Changing an antibody Fv against UPF0260 protein Pput_1301

The target is UPF0260 protein Pput_1301 from Pseudomonas putida: MIAENAPFWRRKTLEQLSQQEWESLCDGCGLCCLQKLEDEDDNSVYYTRIACKLLDLDTCQCSDYPNRFAHVPDCIQLTPGKADQFKWLPSTCGYRLVSEGKDLPAWHHLVCGDRQQVHEQRISQSGRMLSEHDVHEDDWEDHLIFRAS

The starting Fv, numbered sequentially along its heavy (H:) and light (L:) chains, is: VH: EVQLQESGPSLVKPSQTLSLTCSVTGDSVTSDAWSWIRKFPGNKLEYMGYISFSGHIRYHPSLKSRISITRDTSKNQHYLQLSSVTTEDTATYYCANYLPEYWGEGTLVTVSA VL: DIVLTQSPATLSVTPGDSVSLSCRASQSVYNFLHWYQQKSHESPRLLIKYTSELESGIPSRFSGSGSGTDFTLSINSVETEDFGMYFCQQDYSPIYTFGGGTKLEIK

In silico complex, binder last:
């Protein structure tokens, strides 16, 4: 049976996704734009509440997504071929979930049709972040919020 | 549900070390940052310090020469030691997570001769 | 140290009144300001976190607002169970601090 009514992320491999389909996997949580600290002793990675200078702290959207690499050269570009880097993404991230063969959660806009649910369900840190412009890098360790898996 | 319970002496003599234990149930001691807060007579609250997720420690500057906060993951407990106490350390001592969201019931510690 | 100044020190009201409690920070704490209630013989209870987020299980008559240095806790139609101490607290700087408190008492 051809599952034409099945969502594209169940039907297609990552390599088969159009650019539009690929970009739509982003839930808009903004967590990947938070600054992270690595413990030198055991390589644990901790998320901070300190956001990239381009991130809008209320909408959790990059303020200049098309030109982000010009402003932030180290900004990671997520592509289907970089699956080994998806383990650093939050466990709720659409790119990580689909790369692991998992379904998208009920609050994901592709499932529910509402882009605000990621914020209303407190998946994002909307309203709980600080811009890296406002916090000296030496102070970032005072702003830890959770440990990456 | 997370529950916190303080234990330790209610009376300590001046110059001795105050030692308190916080027992955590319903969560792992490594899943949060853990703190000690005290309330003086007159309703003044003081955040004494915390131990973070990674084990890093921050102390109130006025206490940093006398305070130690530690944890024991095998017992799911965290501890407060406050050395060289005076009568000005008389307070109700609470353990809590770092924010805090969860508070213990508190234990009154009186410092007197 | 970030100093949090709460006003008034005491607020006497009749049940059914609506009230606002003020907390002013000596420097910006952005949205990292929280409110606690402490009734006689009880531990403090978190009411509101991050300025305006109502904690689960807290009645909707409580609300918070403000930003930066000026913050307000509002209670719409005070009930007899609401009398007690109210504290603001900041977790922007690791020397986390509490305000001096506002006592809400029956008139």
């Amino acid at each position: 049976m051809i599952a034409e009514n099945a969502p594209f992320w169940r039907r297609k491999t990552l390599e088969q996704l159009s650019q539009q389909e690929w970009e739509s996997l982003c839930d808009g949580c903004g967590l990947c734009c938070l600054q992270k600290l690595e413990d030198e002793d055991d390589n644990s990675v901790y998320y901070t509440r300190i956001a990239c200078k381009l991130l809008d702290l209320d909408t959790c959207q990059c303020s200049d997504y098309p030109n982000r690499f010009a402003h932030v050269p180290d900004c990671i570009q997520l592509t289907p071929g970089k699956a080994d880097q998806f383990k650093w993404l939050p466990s709720t991230c659409g790119y990580r979930l689909v790369s692991e063969g998992k379904d998208l959660p009920a609050w994901h806009h592709l499932v529910c049709g509402d882009r605000q649910q990621v914020h209303e369900q407190r998946i994002s840190q909307s309203g709980r972040m600080l811009s890296e412009h406002d916090v000296h890098e030496d102070d970032w360790e005072d702003h830890l919020i959770f440990r990456a898996s | 549900e997370v529950q916190l319970q303080e234990s330790g002496p209610s009376l300590v003599k001046p110059s001795q070390t105050l030692s308190l234990t916080c027992s955590v149930t319903g969560d792992s001691v490594t899943s949060d940052a853990w703190s000690w807060i005290r309330k003086f007579p007159g309703n003044k609250l003081e955040y004494m310090g915390y131990i973070s997720f990674s084990g890093h420690i921050r102390y109130h500057p006025s206490l940093k020469s006398r305070i130690s906060i530690t944890r024991d993951t095998s017992k799911n407990q965290h501890y407060l030691q406050l050395s060289s106490v005076t009568t000005e350390d008389t307070a109700t001592y609470y353990c809590a997570n770092y924010l805090p969201e969860y508070w213990g019931e508190g234990t009154l510690v009186t410092v007197s001769a | 140290d970030i100093v949090l100044t709460q006003s008034p020190a005491t607020l006497s009201v009749t049940p059914g009144d609506s009230v606002s409690l003020s907390c002013r920070a000596s420097q910006s704490v952005y949205n990292f300001l929280h409110w606690y209630q402490q009734k006689s013989h009880e531990s403090p209870r978190l009411l509101i976190k991050y300025t305006s987020e109502l904690e689960s299980g807290i009645p909707s008559r409580f609300s918070g607002s403000g930003s930066g240095t000026d913050f307000t806790l509002s209670i719409n139609s005070v009930e007899t169970e609401d009398f007690g101490m109210y504290f603001c607290q900041q977790d922007y700087s690791p020397i986390y601090t509490f305000g001096g408190g506002t006592k809400l008492e029956i008139k």

Every structure and outcome here is a computed prediction, with nothing measured by experiment.

L:Y50, in CDR-L2, rests against the target's R128 (target residues carry no prefix). Would you expect L:Y50E to help this binder engage the target?

Prediction: No, it should greatly hinder engagement. No reliable bound structure emerges. Glutamate might seem a natural partner for arginine, but an aromatic ring offers a broad surface for that side chain to lie against, and charge apparently cannot replace it. The starting design remains the template, the best design so far, on which each variant is built.

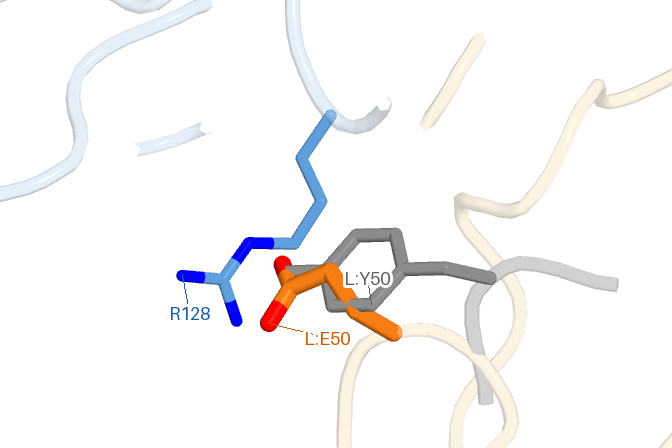
L:Y50E beside R128, with the old side chain gray, the new one orange and target residues blue. Each close-up shows one of several predicted models, with close polar atoms joined by dashes; a bond that most other predictions lack is treated as absent in the text.

H:F53 in CDR-H2 contacts I145. In CDR-L1, L:Y30 touches L130 and D134, while L:F32 lies against R49, R128, M129 and L130. Does H:F53W + L:Y30L + L:F32A favour binding or disfavour it?

Prediction: Strongly disfavours it. The variant cannot be placed on the target with confidence. Alanine may leave a hollow at L:32, or tryptophan may crowd the target's strand, but the changes cannot be judged separately. The template stays.

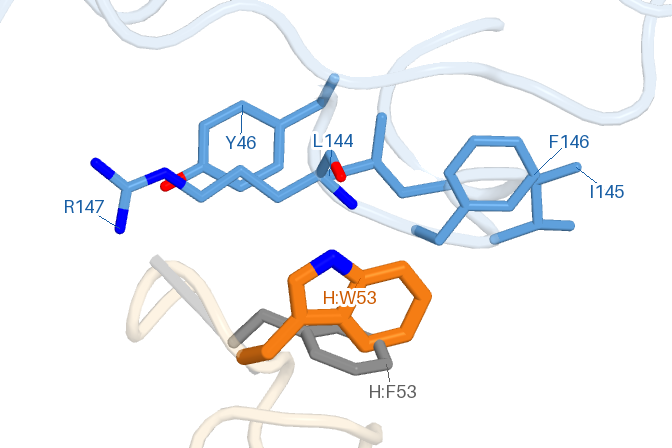
H:F53W with Y46, L144, I145, F146 and R147.

L:Y92, in CDR-L3, leans on L130. Might the L:Y92A variant be expected to bind the target more poorly?

Prediction: No; it should bind better. Alanine only grazes R49, L130 and H143, yet the heavy chain gains: H:Y50 hydrogen-bonds to D142, and H:F53 reaches Y46 and F146. Removing the ring perhaps lets the whole Fv settle more closely. This variant becomes the template.

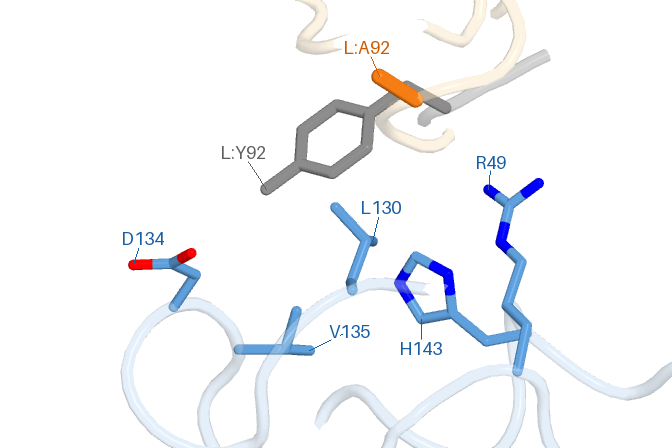
L:Y92A with R49, L130, D134, V135 and H143.

H:H56 in CDR-H2 touches E141 and hydrogen-bonds to D142. L:Y50 lies on R128, and L:Y96 in CDR-L3 bonds to the D142 backbone. Does H:H56E + L:Y50F + L:Y96N give the target a stronger partner than the template?

Prediction: No, a far weaker one, with no dependable binding position. Glutamate beside the acidic E141 and D142 invites repulsion, though the loss of either tyrosine could also contribute. None of these changes is kept.

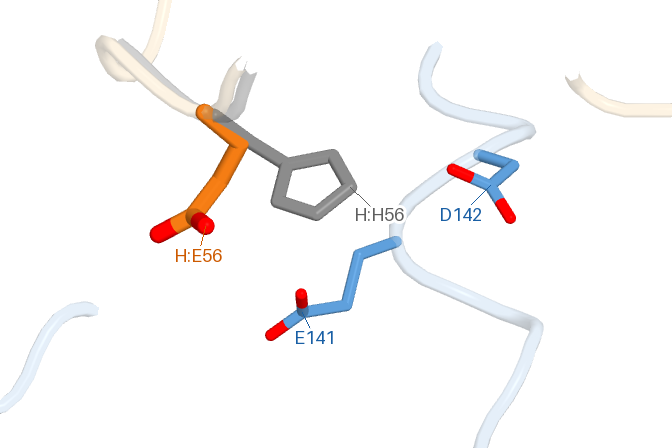
H:H56E near E141 and D142, with the variant laid onto the earlier design's pose.

H:Y50 in CDR-H2 hydrogen-bonds to D142, and L:D91 in CDR-L3 holds R49 through a salt bridge and a backbone hydrogen bond. Is H:Y50F + L:D91R a gain or a loss for binding, in your view?

Prediction: Seemingly neither; a wash. Phenylalanine, lacking the hydroxyl, only brushes D142, and L:R91 puts positive charge near R49. However, its backbone bond survives, and L:A92 adds another to R49. These bonds may matter more than the charge, or the two changes may offset each other. The template is unchanged.

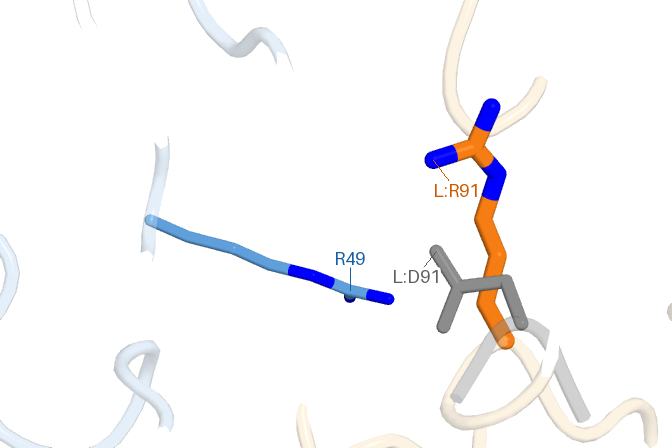
L:D91R beside R49.

Nearby in CDR-H2, H:S54 touches Y46. Would you expect H:Y50F + H:S54N, again giving up the H:Y50 bond to D142, to help engagement?

Prediction: Yes, it should help. H:F50 again has little contact with D142, while H:N54 keeps Y46, reaches L144 and hydrogen-bonds to E141. The longer, neutral amide is a plausible source of the gain, although neither change is tried alone. Both enter the template.

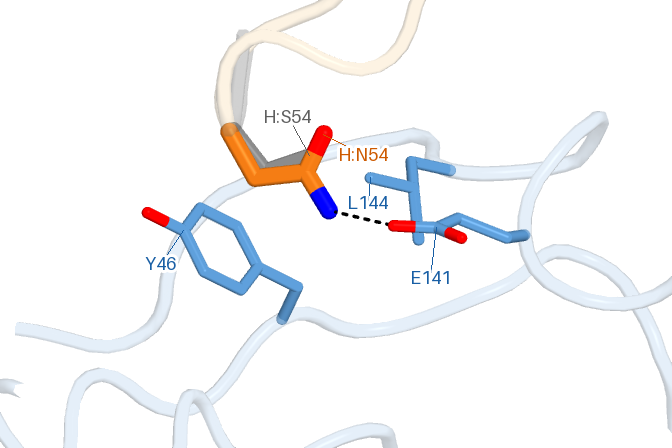
H:S54N with Y46, E141 and L144.

H:N54 now sits against Y46 and L144 and bonds to E141. Does H:N54F favour binding or disfavour it?

Prediction: Disfavours it. The ring keeps Y46 and L144 and extends to L37, E38 and D39, and L:N31 gains a bond to the G127 backbone. But the E141 bond disappears, as does the one from H:H56 to D142. Extra hydrophobic surface among acidic residues seems poor compensation for those polar contacts. Asparagine stays.

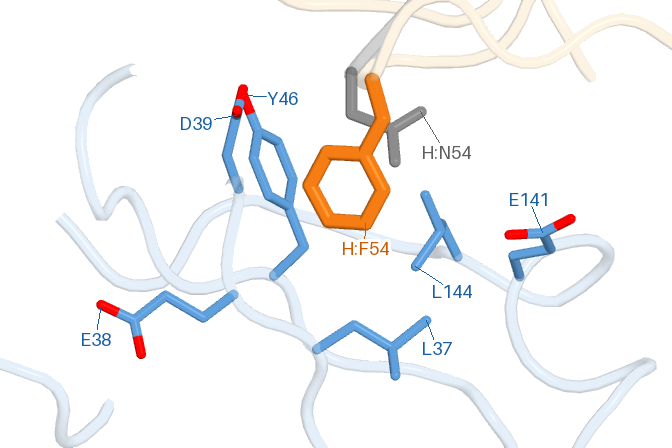
H:N54F with L37, E38, D39, Y46, E141 and L144.

In the template, H:F50 skims D142, H:N54 bonds to E141, and L:D91 pairs with R49. Might H:F50Y + H:N54D + L:D91G be expected to bind more poorly?

Prediction: Yes, much poorer binding is expected, and no trustworthy complex is obtained. Tyrosine at H:50 served in earlier templates, so suspicion falls on the other changes. Aspartate would face E141 with like charge, while glycine removes a salt bridge and may loosen CDR-L3. The template stands.

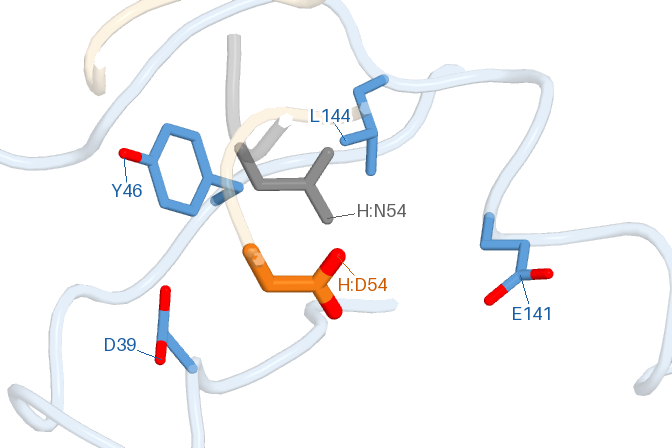
H:N54D with D39, Y46, E141 and L144.

H:S52 in CDR-H2 scarcely reaches L144, and L:N31 in CDR-L1 only grazes G127. L:F32 covers R49, R128, M129 and L130. Would H:S52M + L:N31K + L:F32L make a stronger partner for the target?

Prediction: Yes, a stronger partner. H:M52 nestles against D142 and L144, L:K31 lies along G127 and forms a salt bridge with D58, and L:L32 retains R128 and L130. Elsewhere, H:F50 closes on D142, H:R58 pairs with D139, and H:Y98 bonds to the D142 backbone. Longer side chains plausibly fill space and reach an unused charge, but the credit belongs to the set. All three changes are carried forward.

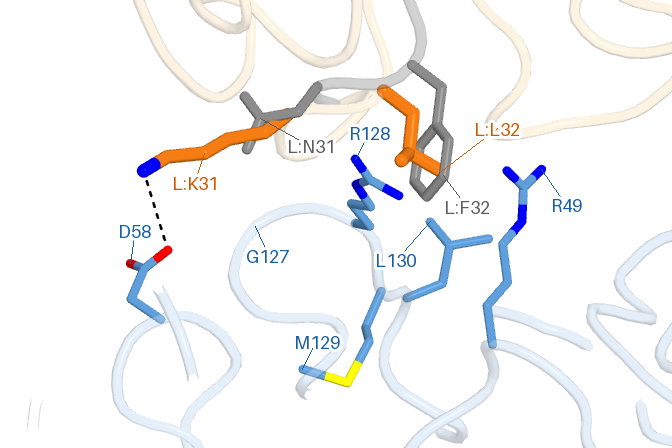
L:F32L and L:N31K with R49, D58, G127, R128, M129 and L130.

In CDR-L3, L:P94 rests on D142 and L:Y96 bonds to that residue's backbone. Would you call L:P94K + L:Y96L a gain or a loss for binding?

Prediction: Seemingly neither. L:K94 makes a salt bridge with D139, but L:L96 has no lasting contact, and H:Y98 also loses its bond to the D142 backbone. The new charge pair may balance those losses, or none may count for much. The template is retained.

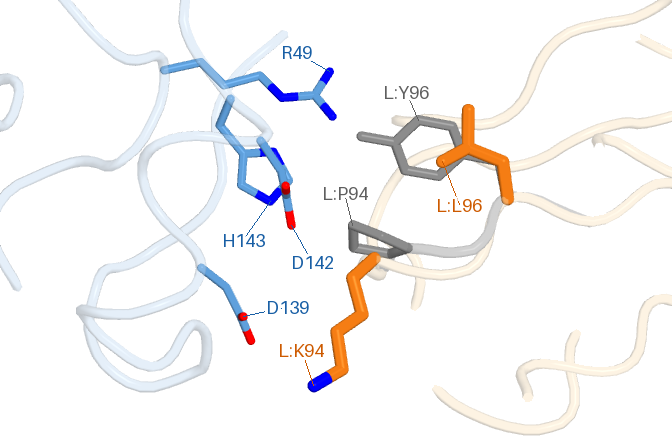
L:P94K and L:Y96L with R49, D139, D142 and H143.

H:Y98, in CDR-H3, hydrogen-bonds to R49 and to the D142 backbone. Would you expect H:Y98L to help the binder engage?

Prediction: No, engagement seems unaffected. Leucine cannot make those side-chain bonds and has no steady hold on the target. Bonds that merely replace ones to water can be worth little, which may be the case here. The template keeps tyrosine.

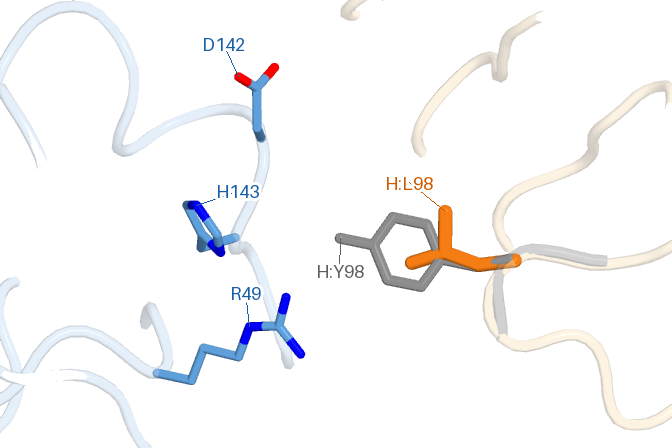
H:Y98L with R49, D142 and H143.

Take the same tyrosine, with its bonds to R49 and D142. Does H:Y98N favour binding or disfavour it?

Prediction: Neither, it seems. Asparagine is polar but short, and it too makes no persistent contact. Since hydrophobic and polar replacements fare alike, this position probably contributes little. The change is not adopted.

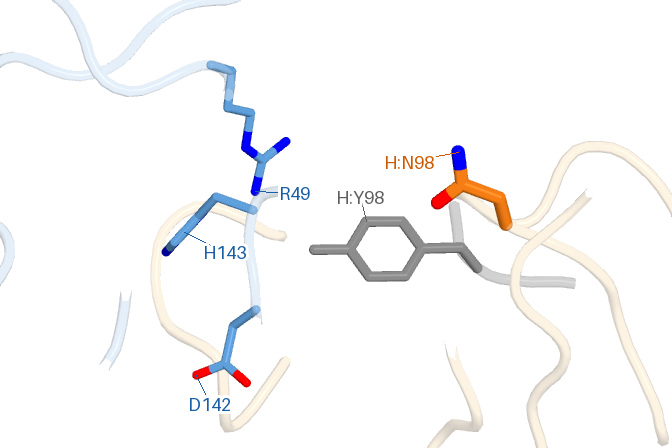
H:Y98N with R49, D142 and H143.

L:Y30 now spreads over L57, L130, S131 and D134, and hydrogen-bonds to D134. Might L:Y30S be expected to bind more poorly?

Prediction: No; binding should be similar. Serine only brushes M129 and L130, while L:A92 comes to rest on L130. That might compensate a little, but the contacts do not really explain why so much can be lost so cheaply. The template stays as it is.

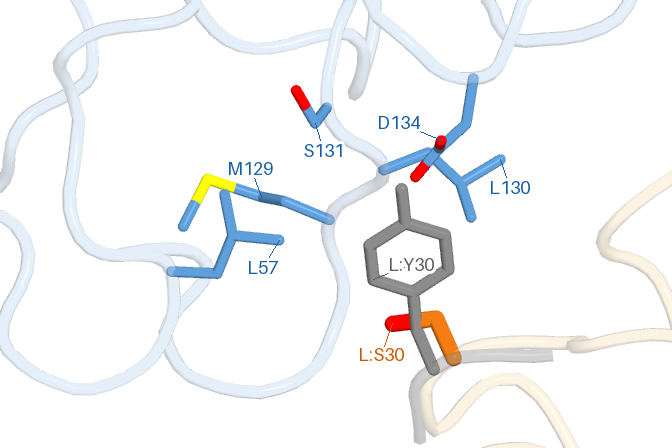
L:Y30S with L57, M129, L130, S131 and D134.

With L:Y30 on that same patch and L:Y50 against R128, does L:Y30N + L:Y50G offer the target a stronger partner than the template?

Prediction: No, a weaker one. L:N30 makes only glancing contact with M129, L130 and D134, and L:G50 loses hold of the target. L:P94 gains H143, but the framework residue L:K49 comes near the like-charged R122. Given the tolerance of serine at L:30, stripping the ring from R128 is the likelier cause. Neither change is kept.

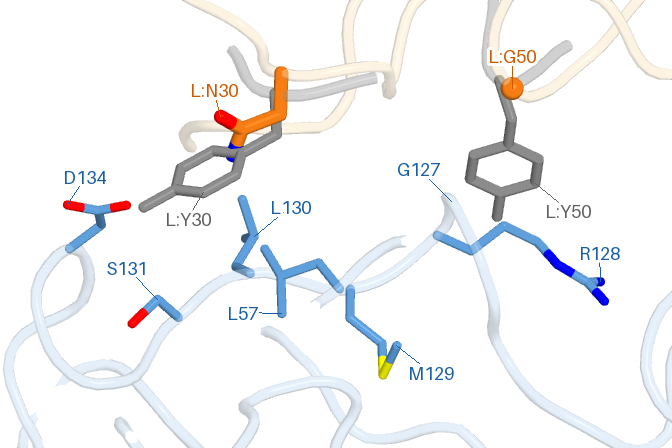
L:Y30N and L:Y50G with L57, G127, R128, M129, L130, S131 and D134.

L:Y50 still lies on R128, and L:D91 holds R49 by charge and by a backbone bond. Is L:Y50H + L:D91Y a gain or a loss for binding?

Prediction: Seemingly a large loss, with no convincing bound arrangement. Histidine offers R128 a smaller, more polar ring, and a rigid tyrosine may fit poorly beside R49. Either could be responsible, and the template is unchanged.

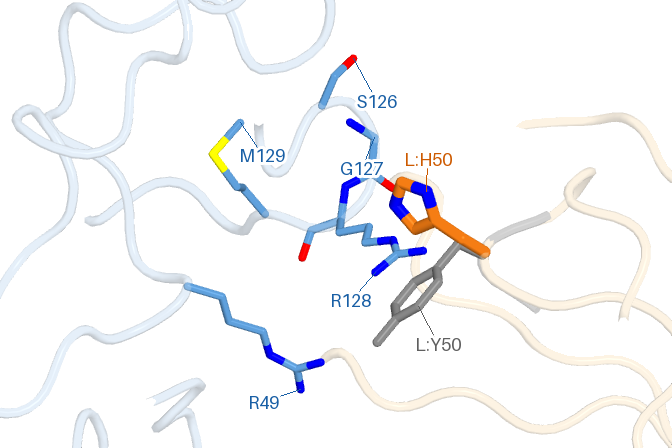
L:Y50H with R49, S126, G127, R128 and M129, the variant laid onto the earlier design's pose.

Return to L:Y30, which touches L57, L130 and S131 and bonds to D134. Would you expect L:Y30N alone to help engagement?

Prediction: No, engagement seems unaffected. Asparagine keeps contact only with L130, so the ring again appears dispensable. This points to L:Y50G as the cause of the decline when the two were combined. The template is retained.

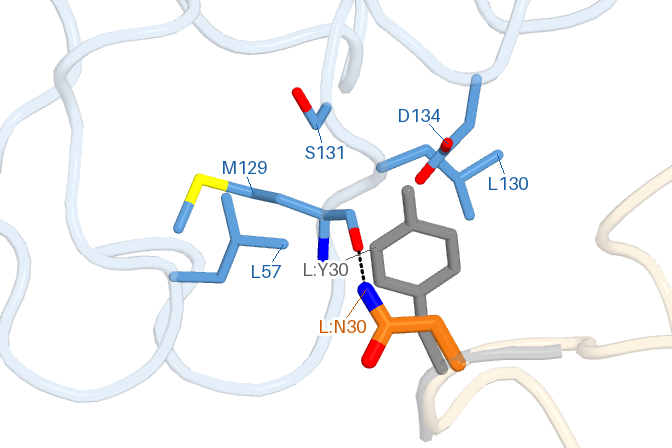
L:Y30N with L57, M129, L130, S131 and D134.

The best design overall carries H:Y50F + H:S52M + H:S54N + L:N31K + L:F32L + L:Y92A. It has a confidently modelled interface and is predicted to bind far better than the start: VH: EVQLQESGPSLVKPSQTLSLTCSVTGDSVTSDAWSWIRKFPGNKLEYMGFIMFNGHIRYHPSLKSRISITRDTSKNQHYLQLSSVTTEDTATYYCANYLPEYWGEGTLVTVSA VL: DIVLTQSPATLSVTPGDSVSLSCRASQSVYKLLHWYQQKSHESPRLLIKYTSELESGIPSRFSGSGSGTDFTLSINSVETEDFGMYFCQQDASPIYTFGGGTKLEIK

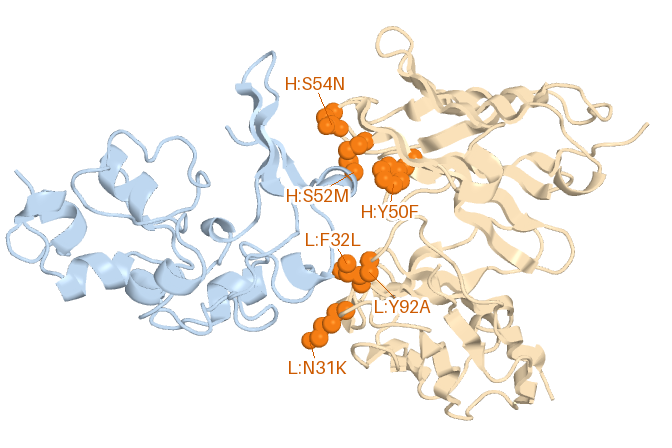
The whole final complex, with the target pale blue, the binder pale orange and side chains that differ from the start as orange spheres.

What does this target want from a binder? Around R128 and L130, the predictions favour tyrosine at L:50, since every variant replacing it fares worse, though only glutamate is tried alone. The best design supports it with the hydrophobic L:L32, with L:K31 reaching D58, and with L:E53, never varied, pairing with R122 and R128. A small side chain is favoured at L:92. L:D91 pairs with R49, although its charge is not shown to be essential.

From D139 to F146, and at Y46, the predictions favour hydrophobic packing from H:F50, H:M52 and H:F53, alongside neutral or positive partners for the acids: H:N54, H:H56 and H:R58. Several of these arrived together, so their separate worth is uncertain. H:98 and L:30 tolerate smaller residues despite their visible contacts. The predictions argue against a bulky ring at H:54 or L:92 and against giving up L:Y50. Less certainly, because these appear only in combinations, they discourage acids at H:54 or H:56, alanine at L:32, and glycine or tyrosine at L:91.